The target is a bacterial integron gene cassette protein.

Target sequence: MSRDESQGGNKSMGKRIMRANHLNFGPVSARKETQVQKPFDALIAKGKAIDVTVLSGNHFPRGRVAIEASVYEQHVAWPNSAMRQHMIYLDEATRLNDVLRAAGDVTRHESPAEFVHRGIACDARTEKDIRHSFVLERFDDPDFTGWLIRQ

Starting binder sequence: MIEEVKREAKEFYKKEGPEPAYQDLKRFIRESARRNGVSEYSDDEVFAIAASAVIAAQEEANQ

This is the structural model for those sequences.
């Protein structure tokens, strides 16, 4: 869903210094990151992923966490249309926590780590409990570890 | 009433950046609820409001 807005969406990129509260000292500076758009930040800035670090709780080790926008829309969001189609209300916060927990369980696996999530996608053709394969991908930037949940 | 709390939480999250500690956001939401006449949300309700705020802020930033 797009909205006409006069300002560009790059304003928040300047906050990459902000770390999740897990480190007493930030990582030492890398030599050349000022010349390279960090891949994790680029996904968020383009709207391809949603930064959910503040919501990730104790499911993840220190670092930043993002979820691909399409995964969010299909497996977390539960719009009125889905409720009417399936005749079931599903709580979006609970759905988000469930995805985060499932992804967090594989943080120790070699990236990219595949995992299975059980739940009804909001655009599913049936209401059967359908298993979905997702991937947890690690981004090792000099300043942080990033975790992306994608399909 | 809850919509006002959601709006205030969104603005707080936007100001503090994408990585405020959850406990700071939770505290803000509970204080906002008091100002708006709600005595207390459950922890699950606070999480839902926080999630709404984060998503809305992200959507605005990506305009």
């Amino acid at each position: 869903m797009s909205r006409d807005e006069s300002q560009g969406g790059n304003k928040s990129m300047g906050k990459r210094i902000m770390r999740a509260n897990h480190l007493n000292f930030g990582p030492v500076s890398a030599r050349k990151e000022t010349q390279v758009q960090k891949p994790f930040d680029a996904l968020i800035a383009k709207g391809k992923a949603i930064d959910v670090t503040v919501l990730s709780g104790n499911h993840f080790p220190r670092g930043r966490v993002a979820i691909e926008a399409s995964v969010y829309e299909q497996h977390v969001a539960w719009p009125n249309s889905a409720m009417r189609q399936h005749m079931i209300y599903l709580d979006e916060a609970t759905r988000l926590n469930d995805v985060l927990r499932a992804a967090g369980d594989v943080t120790r696996h070699e990236s990219p780590a595949e995992f299975v999530h059980r739940g009804i996608a909001c655009d599913a053709r049936t209401e059967k409990d359908i298993r979905h394969s997702f991937v947890l991908e690690r981004f090792d930037d000099p300043d942080f570890t990033g975790w992306l949940i994608r399909q | 009433m809850i919509e006002e709390v959601k709006r205030e939480a969104k603005e707080f999250y936007k100001k503090e950046g994408p990585e405020p500690a959850y406990q700071d956001l939770k505290r803000f939401i509970r204080e906002s609820a008091r100002r708006n006449g709600v005595s207390e949300y459950s922890d699950d309700e606070v999480f839902a409001i926080a999630a709404s705020a984060v998503i809305a802020a992200q959507e605005e930033a990506n305009q």

Every structure and outcome here comes from computational prediction, and none has been measured at the bench.

## Variant 1: Lys15

Lys15Tyr scores level with the starting design, our first baseline. This position in the binder's first helix makes no steady target contact as either lysine or tyrosine. The pose shifts, but the ring finds no partner, and Lys15 stays.

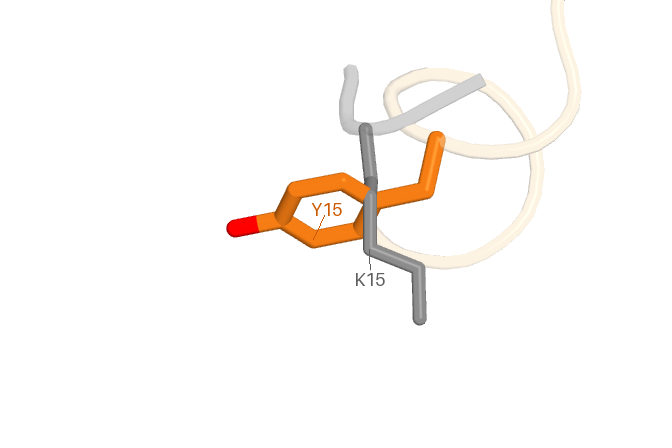
Close-up of Lys15Tyr, where no target residue is near enough to draw; close-ups show the old side chain in gray, the new one in orange and target residues in blue. Each close-up shows one of several predicted models, with close polar atoms joined by dashes; only those that persist from model to model count as bonds in the text.

## Variant 2: Ala61

With Ala61Lys, the modelled interaction is essentially unchanged. Near the end of the binder's third helix, the long, charged lysine forms no lasting contact with the target, just like the alanine before it. The pose moves a little, and the baseline stands.

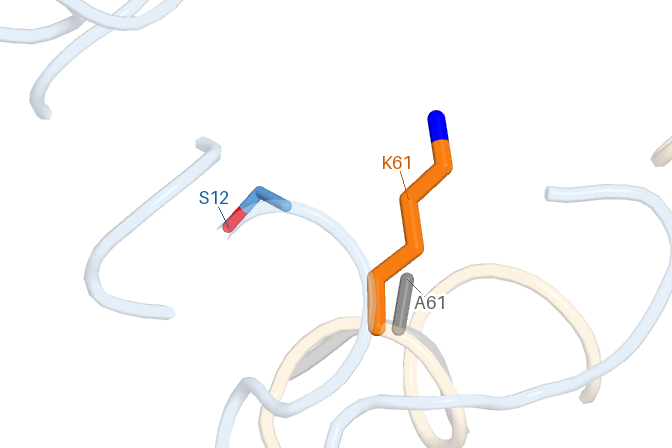
Close-up of Ala61Lys with the target's Ser12.

## Variant 3: Glu19 and Phe47

Glu19Arg/Phe47Gln is predicted to destabilize the complex severely, leaving no reliable pose. In the baseline, the binder's loop residue Glu19 has no steady target contact, while Phe47, in the third helix, rests against the target's Leu55 and Ala93. Replacing that ring with a flexible amide plausibly costs hydrophobic packing, although the charge reversal at position 19 may also matter. Neither mutation is kept.

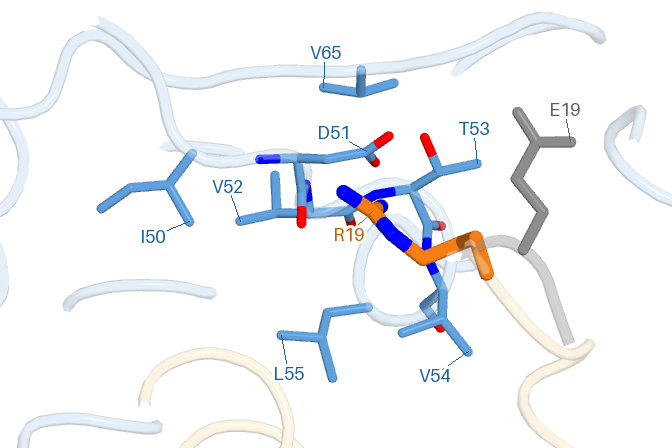
Close-up of Glu19Arg, laid onto the baseline pose, with target residues Ile50 through Leu55 and Val65.

## Variant 4: Tyr22 and Ala51

Tyr22Phe/Ala51Arg scores far below the baseline and is dropped. Tyr22, in the binder's second helix, only grazes the target's Val54, whereas Ala51, in the third, sits against the target's Leu55. The variant has no trustworthy pose to inspect. Forcing a large, charged arginine onto a nonpolar surface seems a likelier cause than losing a hydroxyl, but the pair cannot be separated.

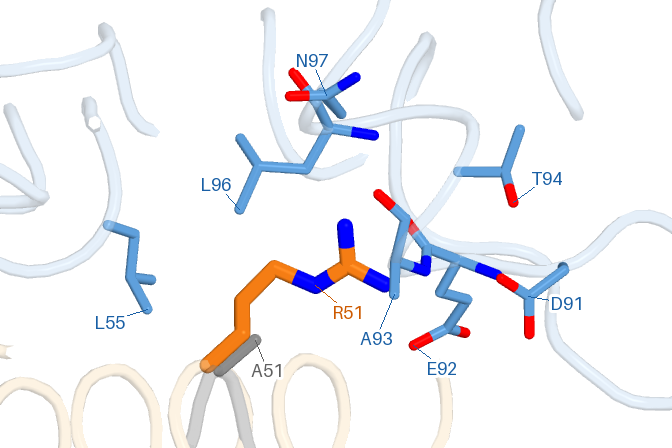
Close-up of Ala51Arg, laid onto the baseline pose, with the target's Leu55, Asp91 through Thr94, Leu96 and Asn97.

## Variant 5: Gly17

Gly17Asp is expected to hurt, and the binder is no longer placed with confidence. Gly17 makes no steady target contact, so lost contacts cannot explain this. Glycine allows backbone angles that other residues resist, and the loop between the binder's first two helices may need that freedom. The glycine remains.

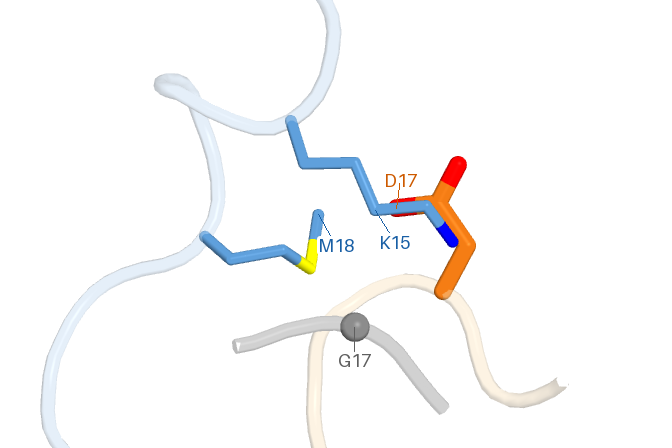
Close-up of Gly17Asp, laid onto the baseline pose, with the target's Lys15 and Met18.

## Variant 6: Tyr13 and Phe47

Under Tyr13Asp/Phe47Asp, the modelled interaction gets much weaker, and no dependable pose emerges. In the baseline, the binder's Tyr13 lies on the target's Val54, and its Phe47 covers the target's Leu55 and Ala93. Aspartate is short and costly to remove from water, so it probably suits neither nonpolar spot. The blame cannot be divided, and both rings stay.

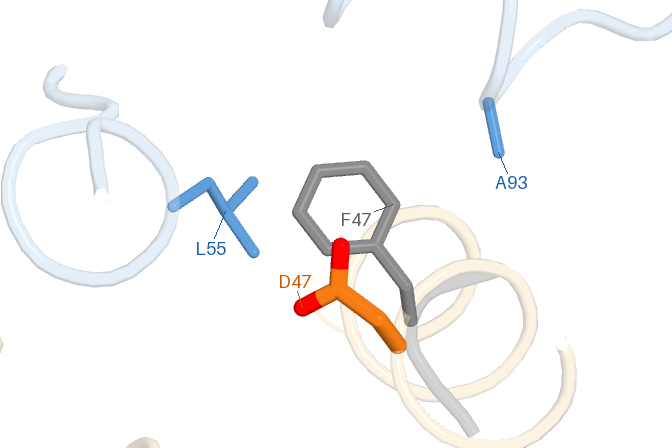
Close-up of Phe47Asp, laid onto the baseline pose, with the target's Leu55 and Ala93.

## Variant 7: Phe47 and Ala48

Phe47Tyr/Ala48Ser is predicted to stabilize the complex greatly and becomes the baseline. In a shifted pose, the binder's Tyr47 keeps the packing on the target's Leu55 and Ala93, extends it to Asn97, and hydrogen-bonds to the Leu55 backbone. Next door, Ser48 merely brushes the target's Asp91 and Ala93, much as alanine brushed Ala93.

Tyrosine offers a broad ring with a polar tip, a sensible match for a nonpolar patch bordered by accessible backbone. The contacts thus point toward Tyr47, though the gain belongs to the pair.

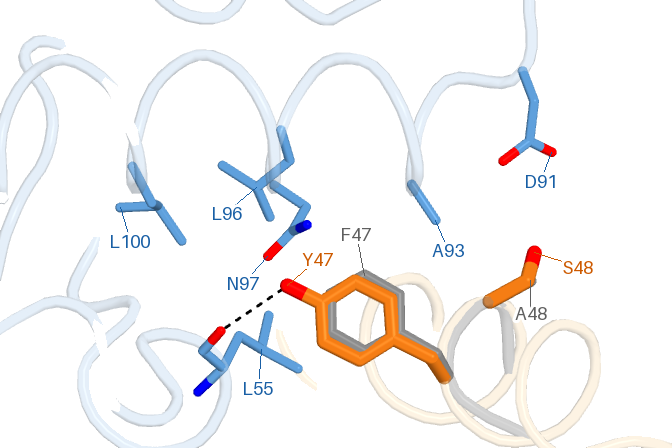
Close-up of Phe47Tyr/Ala48Ser, with the old binder laid onto the new pose, showing the target's Leu55, Asp91, Ala93, Leu96, Asn97 and Leu100.

## Variant 8: Tyr13

Tyr13Val is expected to hurt badly. The valine, in the binder's first helix, loses the tyrosine's contact with the target's Val54, and the binder's Leu25 comes away from that residue too. A new hydrogen bond from the binder's Gln58 to the target's Ala49 backbone does not compensate. Since valine is hydrophobic, the missing quality is probably the ring's size and reach. Tyr13 is retained.

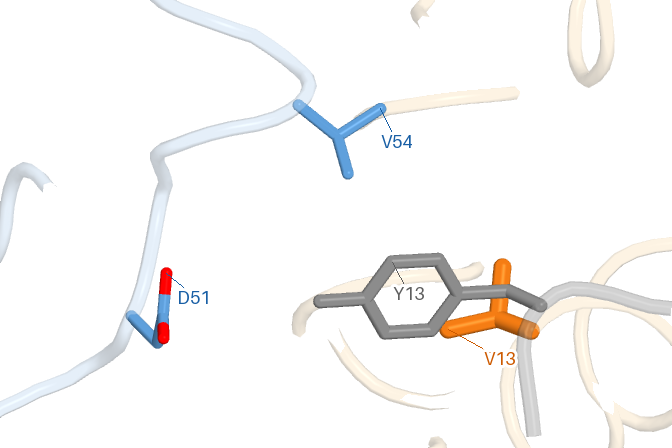
Close-up of Tyr13Val with the target's Asp51 and Val54.

## Variant 9: Ala51

The modelled interaction gets stronger with Ala51Val, which is carried forward. Alanine at this binder position packed only against the target's Leu55, while valine also reaches Ala93 and Leu96 on another target helix. Its added methyl groups appear to fill spare room between the helices. Set beside the variant containing Arg51, this suggests a site that accepts modest, nonpolar growth.

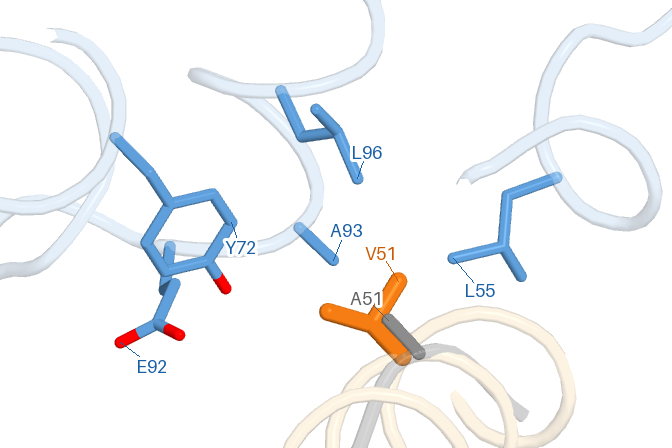
Close-up of Ala51Val with the target's Leu55, Tyr72, Glu92, Ala93 and Leu96.

## Variant 10: Pro20, Tyr47 and Val51

Pro20Ile/Tyr47Leu/Val51Ala scores below the baseline and is set aside. The pose shifts, and Ile20, in the binder's loop, settles onto the target's Val54, which proline hardly reached. However, Leu47 holds only the target's Ala93, giving up the packing and hydrogen bond at Leu55, and Ala51 just skims the target's Leu55, Tyr72 and Glu92. The losses along the third helix probably outweigh anything the loop gains.

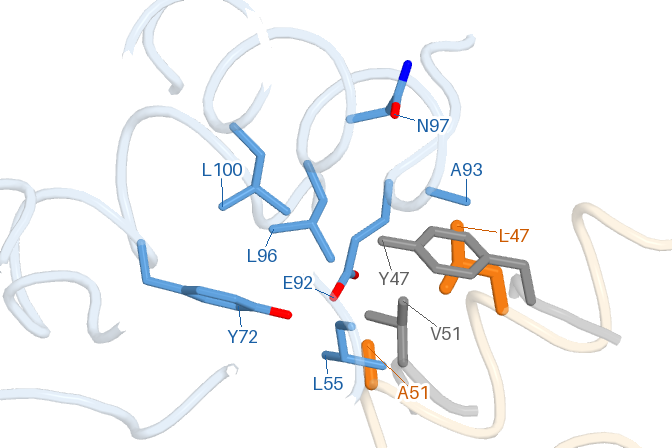
Close-up of Tyr47Leu and Val51Ala with the target's Leu55, Tyr72, Glu92, Ala93, Leu96, Asn97 and Leu100.

## Variant 11: Asn62

Asn62Thr neither helps nor hurts in the prediction. At the tip of the binder's third helix, asparagine lightly touches the target's Ile44, Ala45 and Gly47, and threonine trades this for firmer contact with Gly47. That small exchange evidently counts for little, so the baseline keeps Asn62.

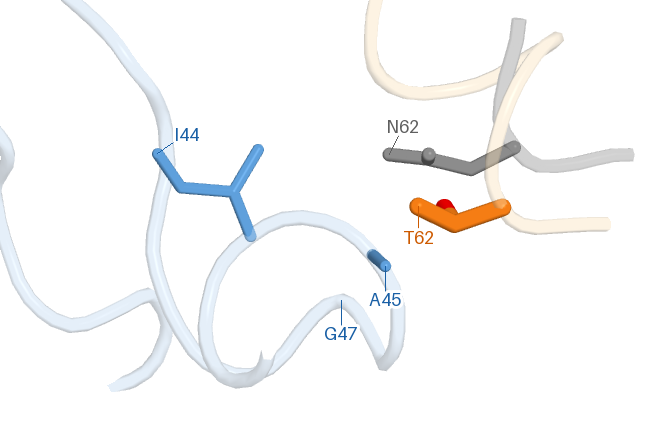
Close-up of Asn62Thr with the target's Ile44, Ala45 and Gly47.

## Variant 12: Asp44, Gln58 and Asn62

Asp44Ser/Gln58Asn/Asn62Leu is expected to help, and all three mutations enter the baseline. Binder position 44 has no steady target contact before or after. Gln58 lay against the target's strand residues Ile50 and Asp51 and hydrogen-bonded to the Asp51 backbone, but the shorter Asn58 keeps only Ile50. Leu62 rests on the target's loop residue Gly47.

The contacts do not readily explain the gain, since a hydrogen bond disappears and Thr62 reached Gly47 without benefit. Leucine's larger nonpolar surface or better helix propensity might contribute, as might removing the charge at position 44.

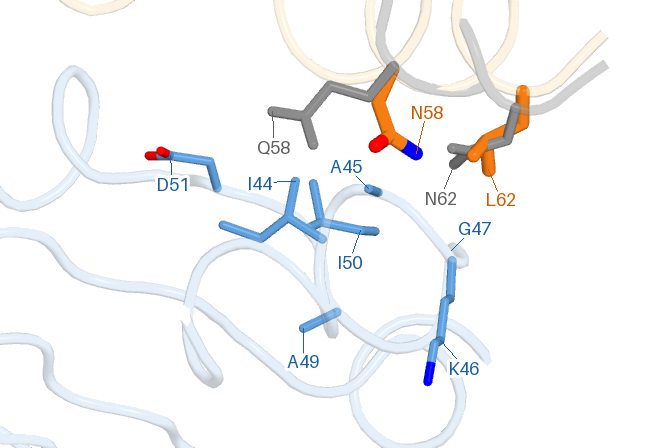
Close-up of Gln58Asn and Asn62Leu with the target's Ile44 through Gly47 and Ala49 through Asp51.

## Variant 13: Pro20

Pro20Val scores above the baseline and replaces it. Where proline only grazed the target's Val54, the binder's new valine packs against it, and the binder's nearby Pro18 gains contact with the target's Asp51. A branched hydrophobic side chain, perhaps with a less constrained backbone, seems to seat the loop more closely. Ile20 made the same Val54 contact in variant 10, where its companion mutations may have masked a benefit.

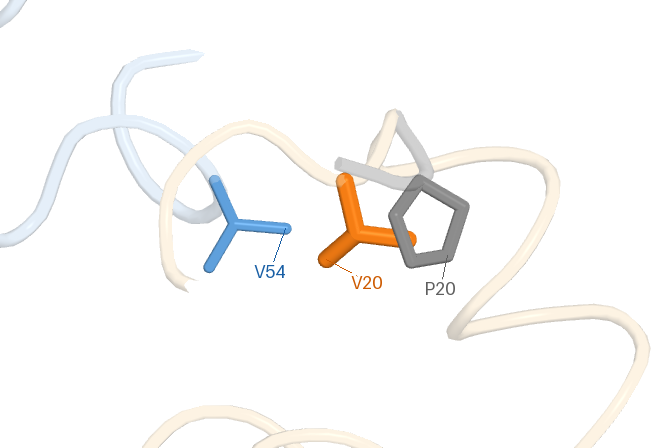
Close-up of Pro20Val with the target's Val54.

## Variant 14: Asn58

Asn58Gln leaves the predicted stability of the complex about where it was. Either amide at this binder position leans on the target's Ile50, and glutamine does not recover its earlier hydrogen bond. Shortening this side chain was therefore probably not the source of the gain in variant 12. Asn58 stays.

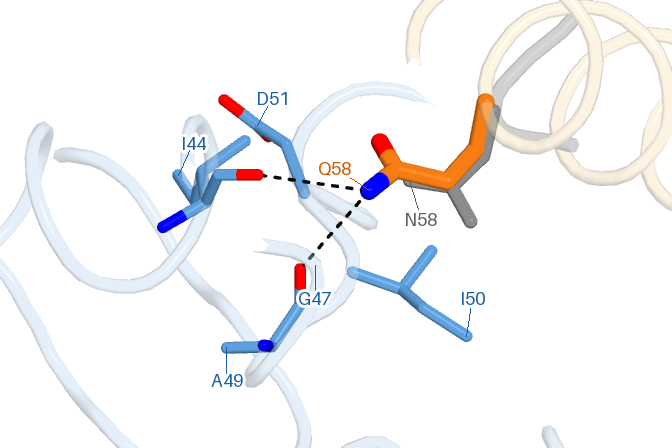
Close-up of Asn58Gln with the target's Ile44, Gly47, Ala49, Ile50 and Asp51.

## Variant 15: Ser48 and Val54

Ser48Gly/Val54Glu is predicted to destabilize the complex sharply and is discarded. The binder's own Val54, in its third helix, packed against the target's Leu55, but Glu54 has no steady target contact, and the binder adopts a different pose. Gly48 now faintly touches the target's Gly47, Ile50 and Ala69 instead of Asp91 and Ala93. A charge beside Leu55 is a likely culprit, although glycine could also loosen the helix.

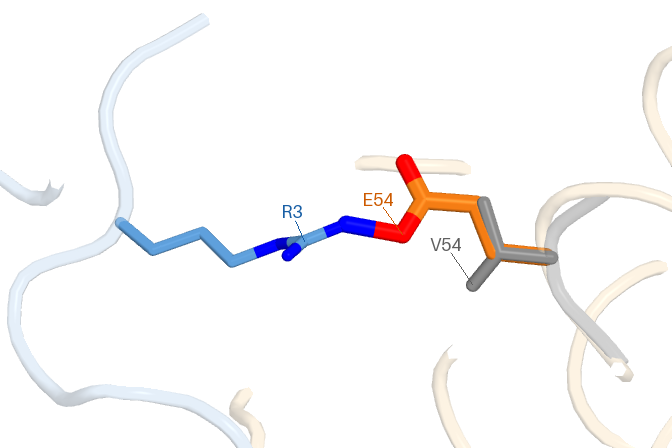
Close-up of Val54Glu, with the old binder laid onto the new pose, showing the target's Arg3.

## Variant 16: Tyr47 and Ala50

With Tyr47Met/Ala50Pro, the modelled interaction gets weaker. The binder's Met47 retains only the target's Ala93, losing Asn97 and both the packing and hydrogen bond at Leu55. Pro50 brushes the target's Leu55 as alanine did, but proline in mid-helix may distort the backbone. The binder's Val51 also loses the target's Leu96, and a new backbone-to-backbone hydrogen bond between binder Pro18 and target Val54 does not make up the difference. Neither mutation is adopted.

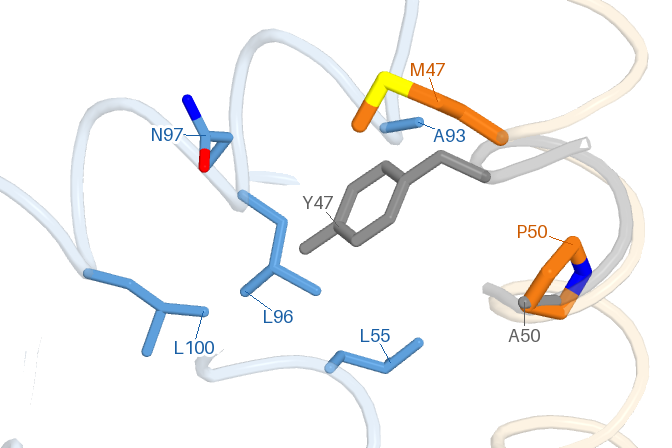
Close-up of Tyr47Met/Ala50Pro with the target's Leu55, Ala93, Leu96, Asn97 and Leu100.

## What the target wants

The best design is variant 13, which carries Pro20Val/Asp44Ser/Phe47Tyr/Ala48Ser/Ala51Val/Gln58Asn/Asn62Leu. It scores far above the start, and its interface is predicted with confidence.

Final binder sequence: MIEEVKREAKEFYKKEGPEVAYQDLKRFIRESARRNGVSEYSDSEVYSIAVSAVIAANEEALQ

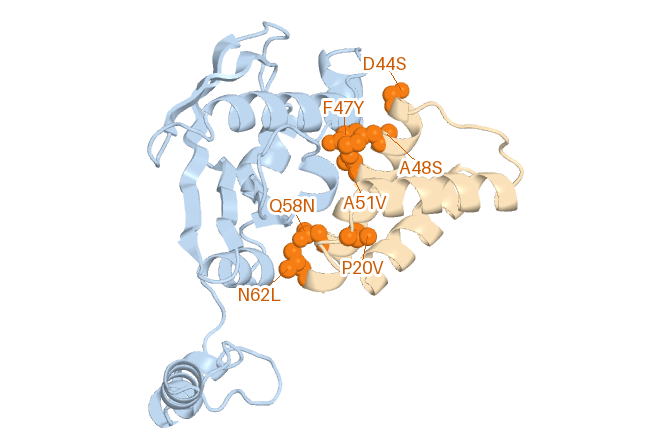
The whole final complex, with the target in pale blue, the binder in pale orange and side chains that differ from the start as orange spheres.

The predictions favor close, largely nonpolar coverage of the target's Val54 and Leu55. Around Leu55, they favor tyrosine at binder position 47, whose ring spans Leu55, Ala93 and Asn97 while its hydroxyl can bond to the backbone. Valine suits binder position 51, reaching Ala93 and Leu96, and the binder's Val54 completes this patch.

Around the target's Val54, they favor a large ring at binder position 13 and a branched hydrophobic residue at 20, alongside Tyr22 and Leu25. The binder's Pro18 and Glu19 rest on the target's Asp51 and Arg64, respectively. Farther along, the binder's Ile55 covers the target's Ile50 and Tyr72, either amide serves at position 58, and Leu62 meets the target's Gly47.

The predictions argue against shrinking the binder's Tyr13 or putting aspartate in place of its Gly17. Evidence from combined mutations also discourages losing the ring at binder position 47, placing charges at 13, 47, 51 or 54, and putting glycine or proline inside the third helix.